User: The target is a probable inosine/xanthosine triphosphatase.

Target sequence: MKVAVASRNPNKVRAVEEAYRLFGIPARVSSVDKPPSLPPQPVGLEAVVAGAVERAKAALAAAGEAEHGVGIEAGALEAGGRHLDVTVAAVADRGGLVTLGFGPAFQIPDVFLGDVLRGVELGVLAERHFGKAAVGYREGIIGLLTRGRVTRLDLNVVAVAMALVPRLPANAQLYRFWKTAP

Starting binder: EEYTLEDFLRERREKSARGEEDGKEAFWALLDFISEANLSGRSFSPEREAELERVADALYADWLREEEDNQ

Modelled complex:
């Protein structure tokens, strides 16, 4: 299966490869540029979902032989009186179906929260806080916060895997959009 | 109160010489040192920031080699 990802970030490409491999789906993953007008730090769950969906559709449009377009987006949401970073993946196909998956969310550090809500990217804030020493570390702020125990790659893999659940052959009759209605 | 970058680096070298700290542990110790300094309102000169970056890159490289050896 040919799969396109709207990101040049190697972690996002690898996350798609690992998620498809998890379910035994043979995939040949290519990267394309992300849509040019996406905000660097989406704020609000609907904005994060919209960004993931826009990336998925753009990937499919840019890669004419791809069967799936995948978008992965992270951003801020408010839940339970707290602010969290959530990862969202979207998978789009040529039939026009989009399926969604969420990765794990984690609570945004208070020292960064004001800037995140103004749309400043968490990666920029991590660099400000840890200095240039963090520049070489590639697993995002979650990796810095967990001392490498949980990585941005881990979050992205889970998000994509969840977006694939409705597309697994064993689940075909469980989801309405696969059924031919009378 | 004056726990300096040089004090930090000396401690790391001593622990490494005794086999008490690997590259991964030293890398996270450096980031903890920088984080605490930032939260305390301490700033580093551009020369100090460049030194911190070089030390971090070297420790991260040590860590990555250790991960490869453990595969």
């Amino acid at each position: 299966m040919k799969v396109a990802v709207a990101s040049r970030n190697p972690n996002k490409v690898r996350a798609v490869e690992e998620a498809y491999r998890l379910f035994g789906i043979p995939a040949r993953v290519s990267s394309v540029d992300k849509p040019p007008s996406l905000p660097p730090q989406p704020v609000g769950l609907e904005a994060v979902v919209a960004g993931a969906v826009e990336r998925a559709k753009a990937a499919l449009a840019a890669a004419g032989e791809a069967e799936h377009g995948v978008g992965i987006e992270a951003g801020a949401l408010e839940a339970g009186g707290r602010h969290l970073d959530v990862t969202v993946a979207a998978v789009a196909d040529r039939g026009g179906l989009v399926t969604l998956g969420f990765g794990p969310a984690f609570q945004i550090p208070d020292v960064f929260l004001g800037d995140v809500l103004r749309g400043v990217e968490l990666g920029v804030l991590a660099e400000r806080h840890f200095g240039k020493a963090a520049v070489g570390y590639r697993e995002g702020i979650i990796g810095l916060l967990t001392r490498g125990r949980v990585t941005r790659l881990d979050l992205n893999v889970v998000a994509v895997a969840m977006a694939l659940v409705p597309r697994l052959p064993a689940n075909a009759q469980l989801y309405r959009f696969w059924k031919t209605a009378p | 109160e004056e726990y300096t970058l040089e004090d930090f680096l000396r401690e790391r070298r001593e622990k490494s010489a005794r086999g008490e700290e690997d590259g991964k542990e030293a890398f996270w110790a450096l980031l903890d040192f920088i984080s605490e300094a930032n939260l305390s309102g301490r700033s580093f000169s551009p020369e100090r920031e460049a030194e911190l970056e070089r030390v971090a890159d070297a420790l991260y490289a040590d860590w990555l080699r250790e991960e490869e050896d453990n595969q």

Model: All structures and binding outcomes here are computed predictions, not measurements.

User: What does E53R do in the first trial?

Model: Predicted binding is essentially unchanged. The binder's Glu53, in helix 3, rests against target Lys132. Arginine reverses the charge, but the model cannot place it reliably, so its contacts are unknown. The starting binder remains the parent sequence.

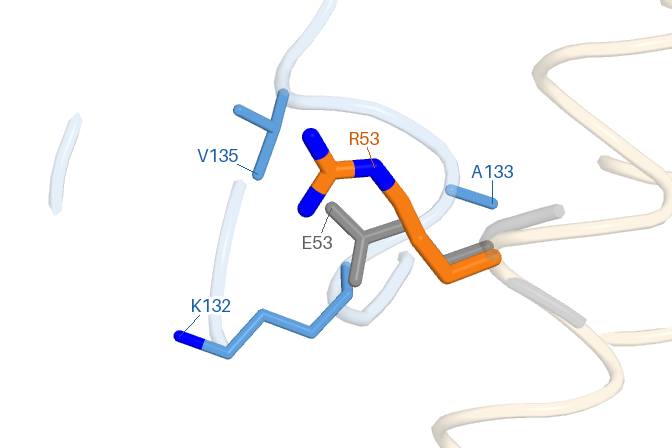
E53R is shown with target Lys132, Ala133 and Val135, with the old side chain gray, the new one orange and target residues blue. The close-ups each come from a single predicted structure, whose polar contacts are dashed; the text goes by what most predictions agree on, which may be fewer bonds.

User: What about D32F, in helix 2?

Model: It ranks lower and is dropped. The binder's Asp32 forms a salt bridge with target Arg147. The variant's pose is uncertain, but phenylalanine offers arginine neither a negative charge nor a conventional hydrogen bond, which may explain the loss.

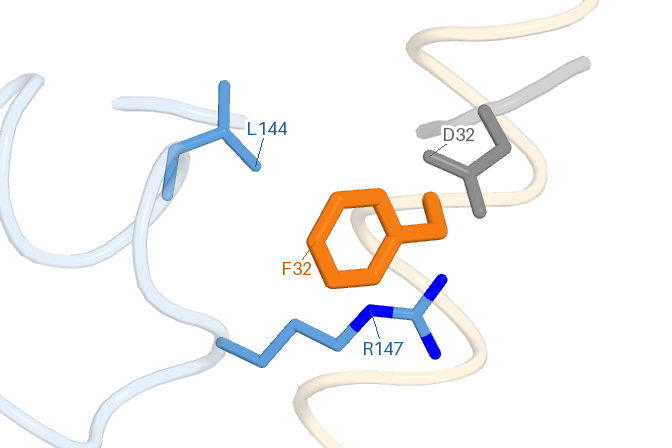
D32F is shown with target Leu144 and Arg147.

User: How does E53M fare?

Model: It ranks about level with the parent sequence, which stays. Methionine removes the negative charge beside target Lys132, and its own placement is unresolved. That charge seems dispensable in this background.

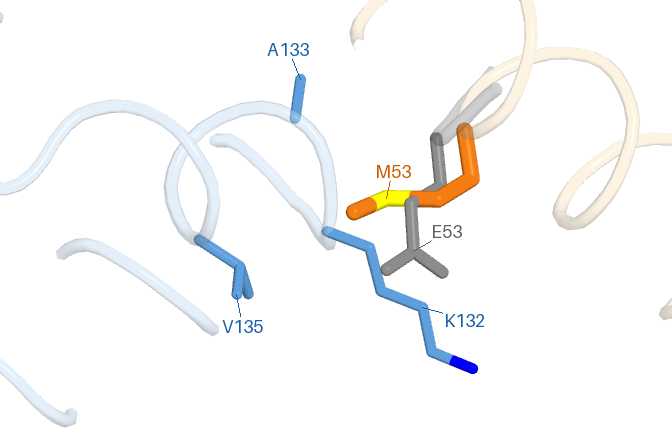
E53M is shown with target Lys132, Ala133 and Val135.

User: And D32Q?

Model: Predicted binding is about the same, so the edit is not kept. The salt bridge to target Arg147 becomes a hydrogen bond, and binder Tyr60 loses contact with target Tyr137. A neutral polar partner appears sufficient for this arginine.

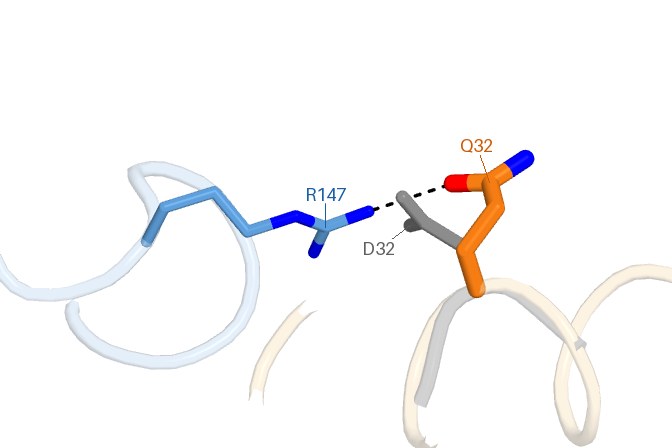
D32Q is shown with target Arg147.

User: What happens with F27Y/W28F/L52Q?

Model: The combination underperforms in silico and is discarded. In helix 2 of the parent sequence, Phe27 lies against target Tyr137, while Trp28 spans target Tyr137, Leu144, Arg147 and Gly148 and hydrogen-bonds to the Arg147 backbone. Binder Leu52, in helix 3, only grazes target Ala133. With simultaneous edits and no dependable new pose, no single change can be blamed.

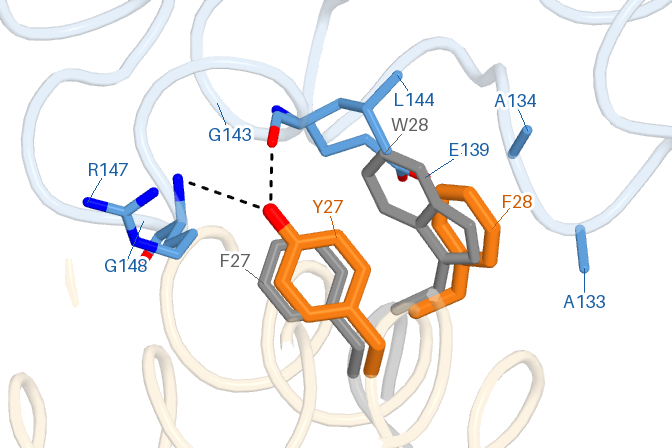
W28F and F27Y are shown, with the old binder laid onto the new pose, alongside target Ala133, Ala134, Glu139, Gly143, Leu144, Arg147 and Gly148.

User: What happens with W28F/L52Q/A56G?

Model: This set ranks higher and becomes the parent sequence. The binder's smaller Phe28 still meets target Leu144 and Arg147 but gives up tryptophan's other contacts, including the hydrogen bond. Binder Gln52 skims target Ala133 as leucine did, and Gly56 retains little of alanine's contact with that residue.

Elsewhere, binder Lys24 gains a hydrogen bond to the target's Arg147 backbone, Leu30 reaches target Ala133, and Trp63 reaches target Gly148. Smaller side chains may let the helices settle differently, though the credit belongs to the set as a whole.

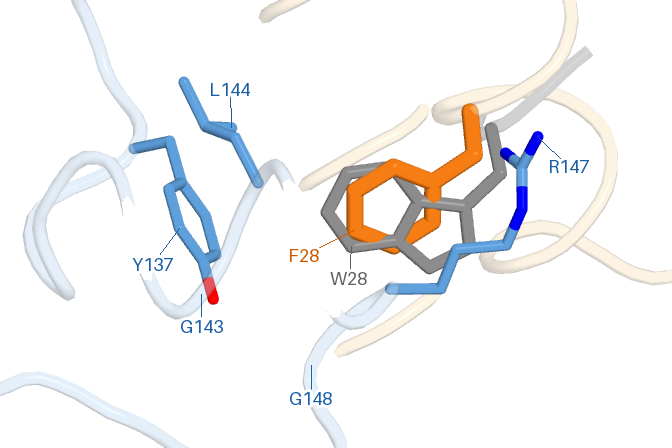
W28F is shown with target Tyr137, Gly143, Leu144, Arg147 and Gly148.

User: How does D32E compare?

Model: It is expected to make little difference, so Asp32 stays in the binder. The longer glutamate preserves the salt bridge to target Arg147. Target Gly148 trades its contact with binder Trp63 for one with Phe28, and binder Lys24 loses its hydrogen bond. Either acid seems to serve.

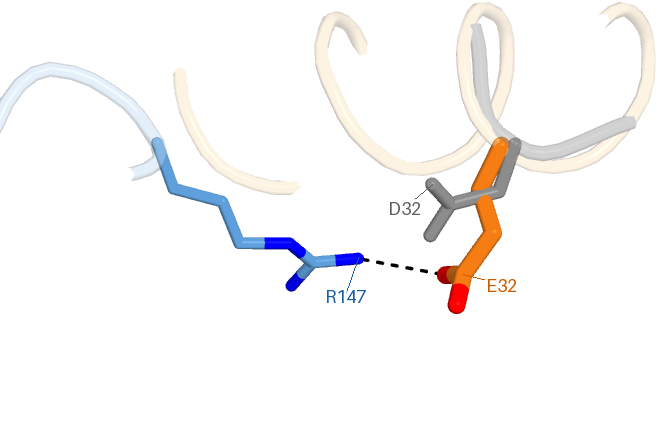
D32E is shown with target Arg147.

User: What does E53Y do?

Model: Predicted binding is reduced, and the edit is set aside. Tyrosine keeps glutamate's contact with target Lys132 and adds Val135. Binder Lys24 and Phe28 also pick up target Gly148, and Phe28 meets target Gly143. These added contacts do not explain the decline.

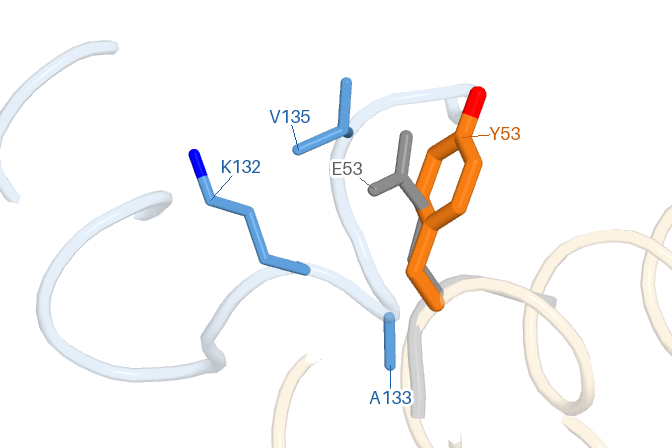
E53Y is shown with target Lys132, Ala133 and Val135.

User: And S35A, in helix 2?

Model: It outperforms the parent sequence in silico and is carried forward. Binder Ser35 sits against target His129 and Phe130 and hydrogen-bonds to the histidine. Alanine loses that bond but keeps both neighbors, while binder Gln52 settles onto target Ala133. A small nonpolar group may suit these rings better than a hydroxyl, whose hydrogen bond may not repay the cost of shedding water.

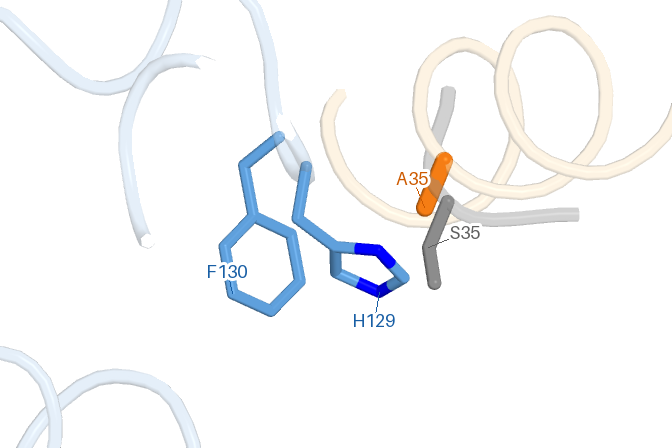
S35A is shown with target His129 and Phe130.

User: What comes of E53K?

Model: The ranking hardly moves, and the parent sequence stands. Lysine lies against target Lys132 as glutamate does, while binder Gln52 slips off target Ala133. Pairing like charges carries no clear predicted cost here.

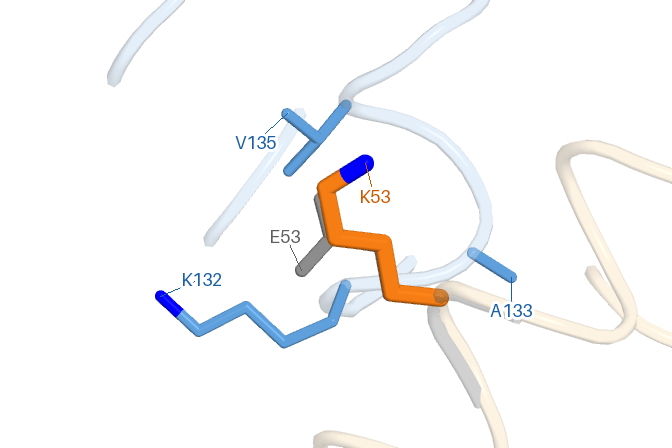
E53K is shown with target Lys132, Ala133 and Val135.

User: What about R48E, in helix 3?

Model: This edit is expected to help and joins the parent sequence. Neither arginine nor glutamate at binder position 48 touches the target consistently, so contacts do not explain the gain. One possibility is longer-range attraction, since the target site carries positive charges at Arg128, Lys132, Arg138 and Arg147.

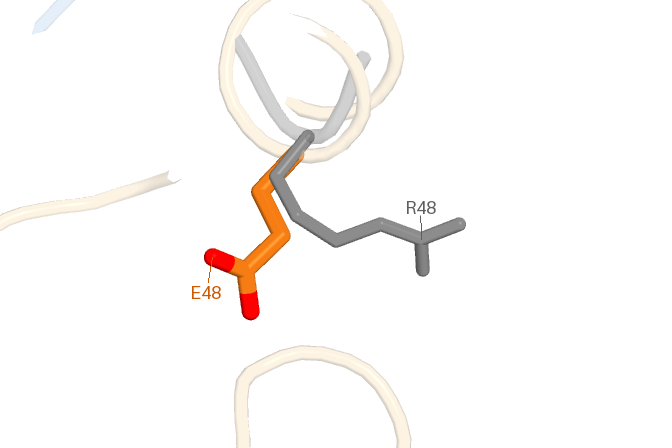
R48E is shown with no target residue close enough to draw.

User: How does F27Y fare alone?

Model: It ranks far lower and is rejected. Binder Phe27 nestles against target Tyr137 and Leu144. Tyrosine instead lies against target Ala133 and Ala134 and hydrogen-bonds to their backbone. Binder Tyr60 shifts from target Gly136 toward Arg138 and Glu139, hydrogen-bonding to the latter. Binder Leu30 loses target Ala133, and Leu31 loses target Phe130.

The hydroxyl's need for a polar partner may pull the ring from its hydrophobic seat and disturb the surrounding fit. This also makes F27Y a plausible contributor to the loss with F27Y/W28F/L52Q.

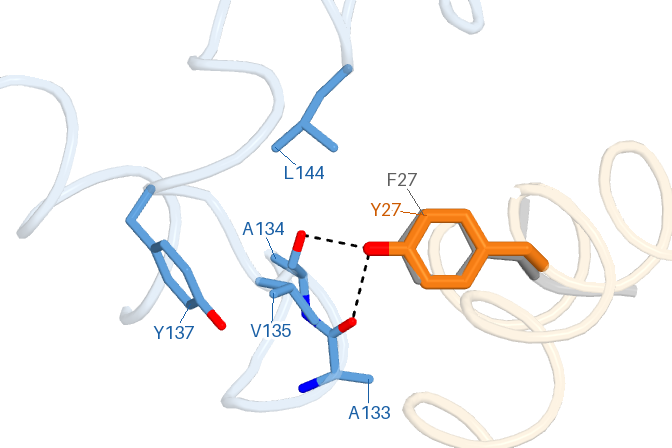
F27Y is shown with target Ala133, Ala134, Val135, Tyr137 and Leu144.

User: What does W63M do?

Model: It is expected to hurt, so tryptophan stays. Binder Trp63, in helix 3, covers target Tyr137 and Gly148, whereas methionine only brushes Tyr137. Binder Lys24 moves its hydrogen bond from the backbone of target Arg147 to that of Gly148, Phe28 gains target Tyr137, and Ile34 loses target Phe130. A thin, flexible side chain probably cannot replace the broad ring's surface.

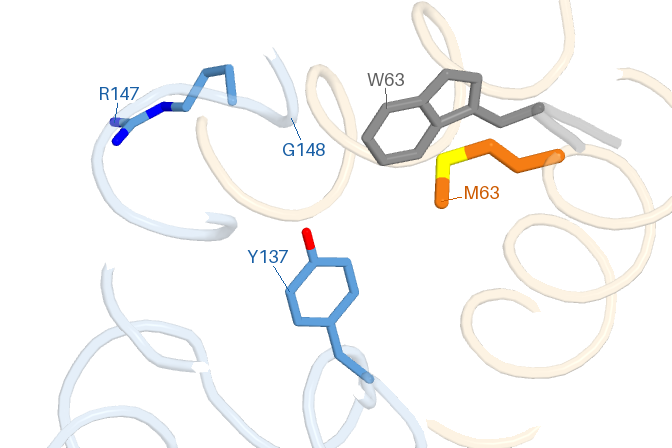
W63M is shown with target Tyr137, Arg147 and Gly148.

User: And A35V/L39R/Q52R?

Model: Predicted binding is sharply reduced, and none of these edits is kept. In the parent sequence, Ala35 meets target His129 and Phe130, Leu39 leans on target His129, and Gln52 contacts target Lys132 and Ala133 while hydrogen-bonding to the Lys132 backbone. The variant has no trustworthy pose. Valine might crowd the rings, and the arginines might be repelled by the positive site, but the trial cannot separate these effects.

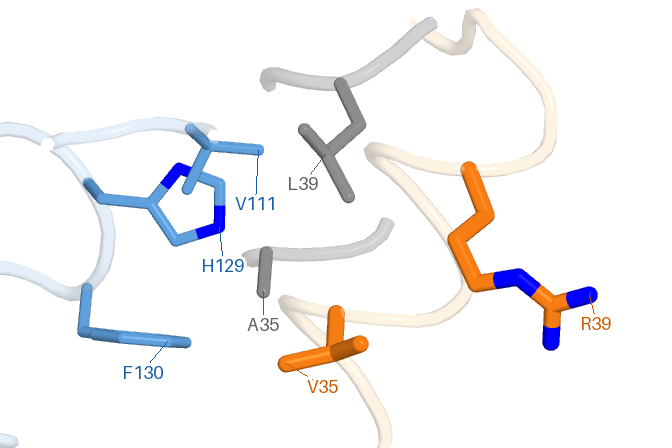
A35V and L39R are shown with target Val111, His129 and Phe130.

User: What does E53K do on the current parent sequence?

Model: Here it underperforms in silico and is not adopted. Binder Glu53 now touches target Lys132 and Val135, while lysine reaches only Lys132. The lost contact or charge repulsion could contribute, but neither is a general rule: tyrosine reaches Val135 yet ranks lower, and arginine, methionine and lysine are all tolerated in earlier backgrounds. The effect seems to depend on the rest of the binder.

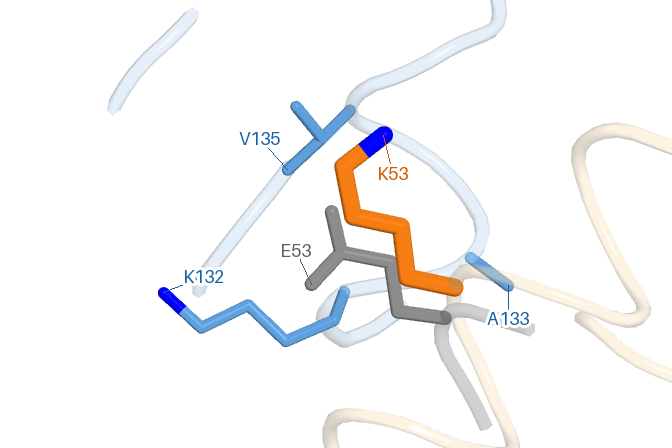
E53K is shown with target Lys132, Ala133 and Val135.

User: Which design ranks highest overall?

Model: The one carrying W28F/S35A/R48E/L52Q/A56G. It ranks far above the start, and its interface is predicted with moderate confidence.

Final binder: EEYTLEDFLRERREKSARGEEDGKEAFFALLDFIAEANLSGRSFSPEEEAEQERVGDALYADWLREEEDNQ

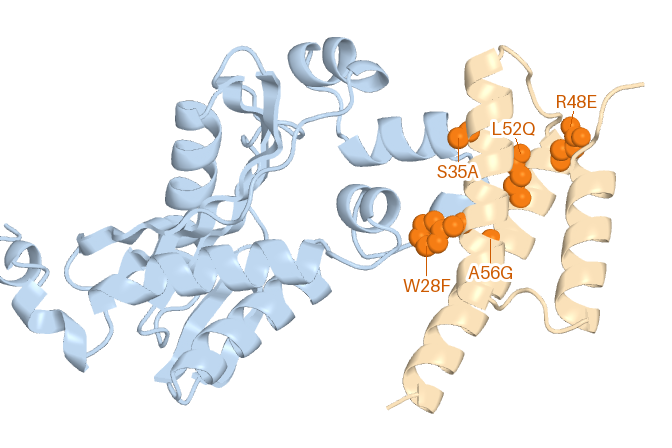
The whole final complex is shown with the target pale blue, the binder pale orange and side chains that differ from the start as orange spheres.

User: What does this target want from a binder?

Model: The predictions favor aromatic side chains around target Tyr137, Leu144, Arg147 and Gly148. The evidence is clearest for binder Phe27 and Trp63. Binder Tyr60 and Phe28 sit there too, though the first is never varied and the second is favored only together with L52Q/A56G.

Along target His129, Phe130, Ala133 and Ala134, the modelled binder presents a nonpolar face of Leu30, Leu31, Ile34, Ala35 and Leu39, with alanine preferred to serine at 35. Binder position 32 favors an acid or amide that can pair with target Arg147, while binder Lys24, Asn38 and Gln52 hydrogen-bond to the target's backbone. Glutamate is preferred to arginine at binder position 48, and nothing tried at 53 beats glutamate.

The predictions argue against giving the binder tyrosine at 27 or 53, phenylalanine at 32, methionine at 63, the A35V/L39R/Q52R combination or, in the final background, lysine at 53.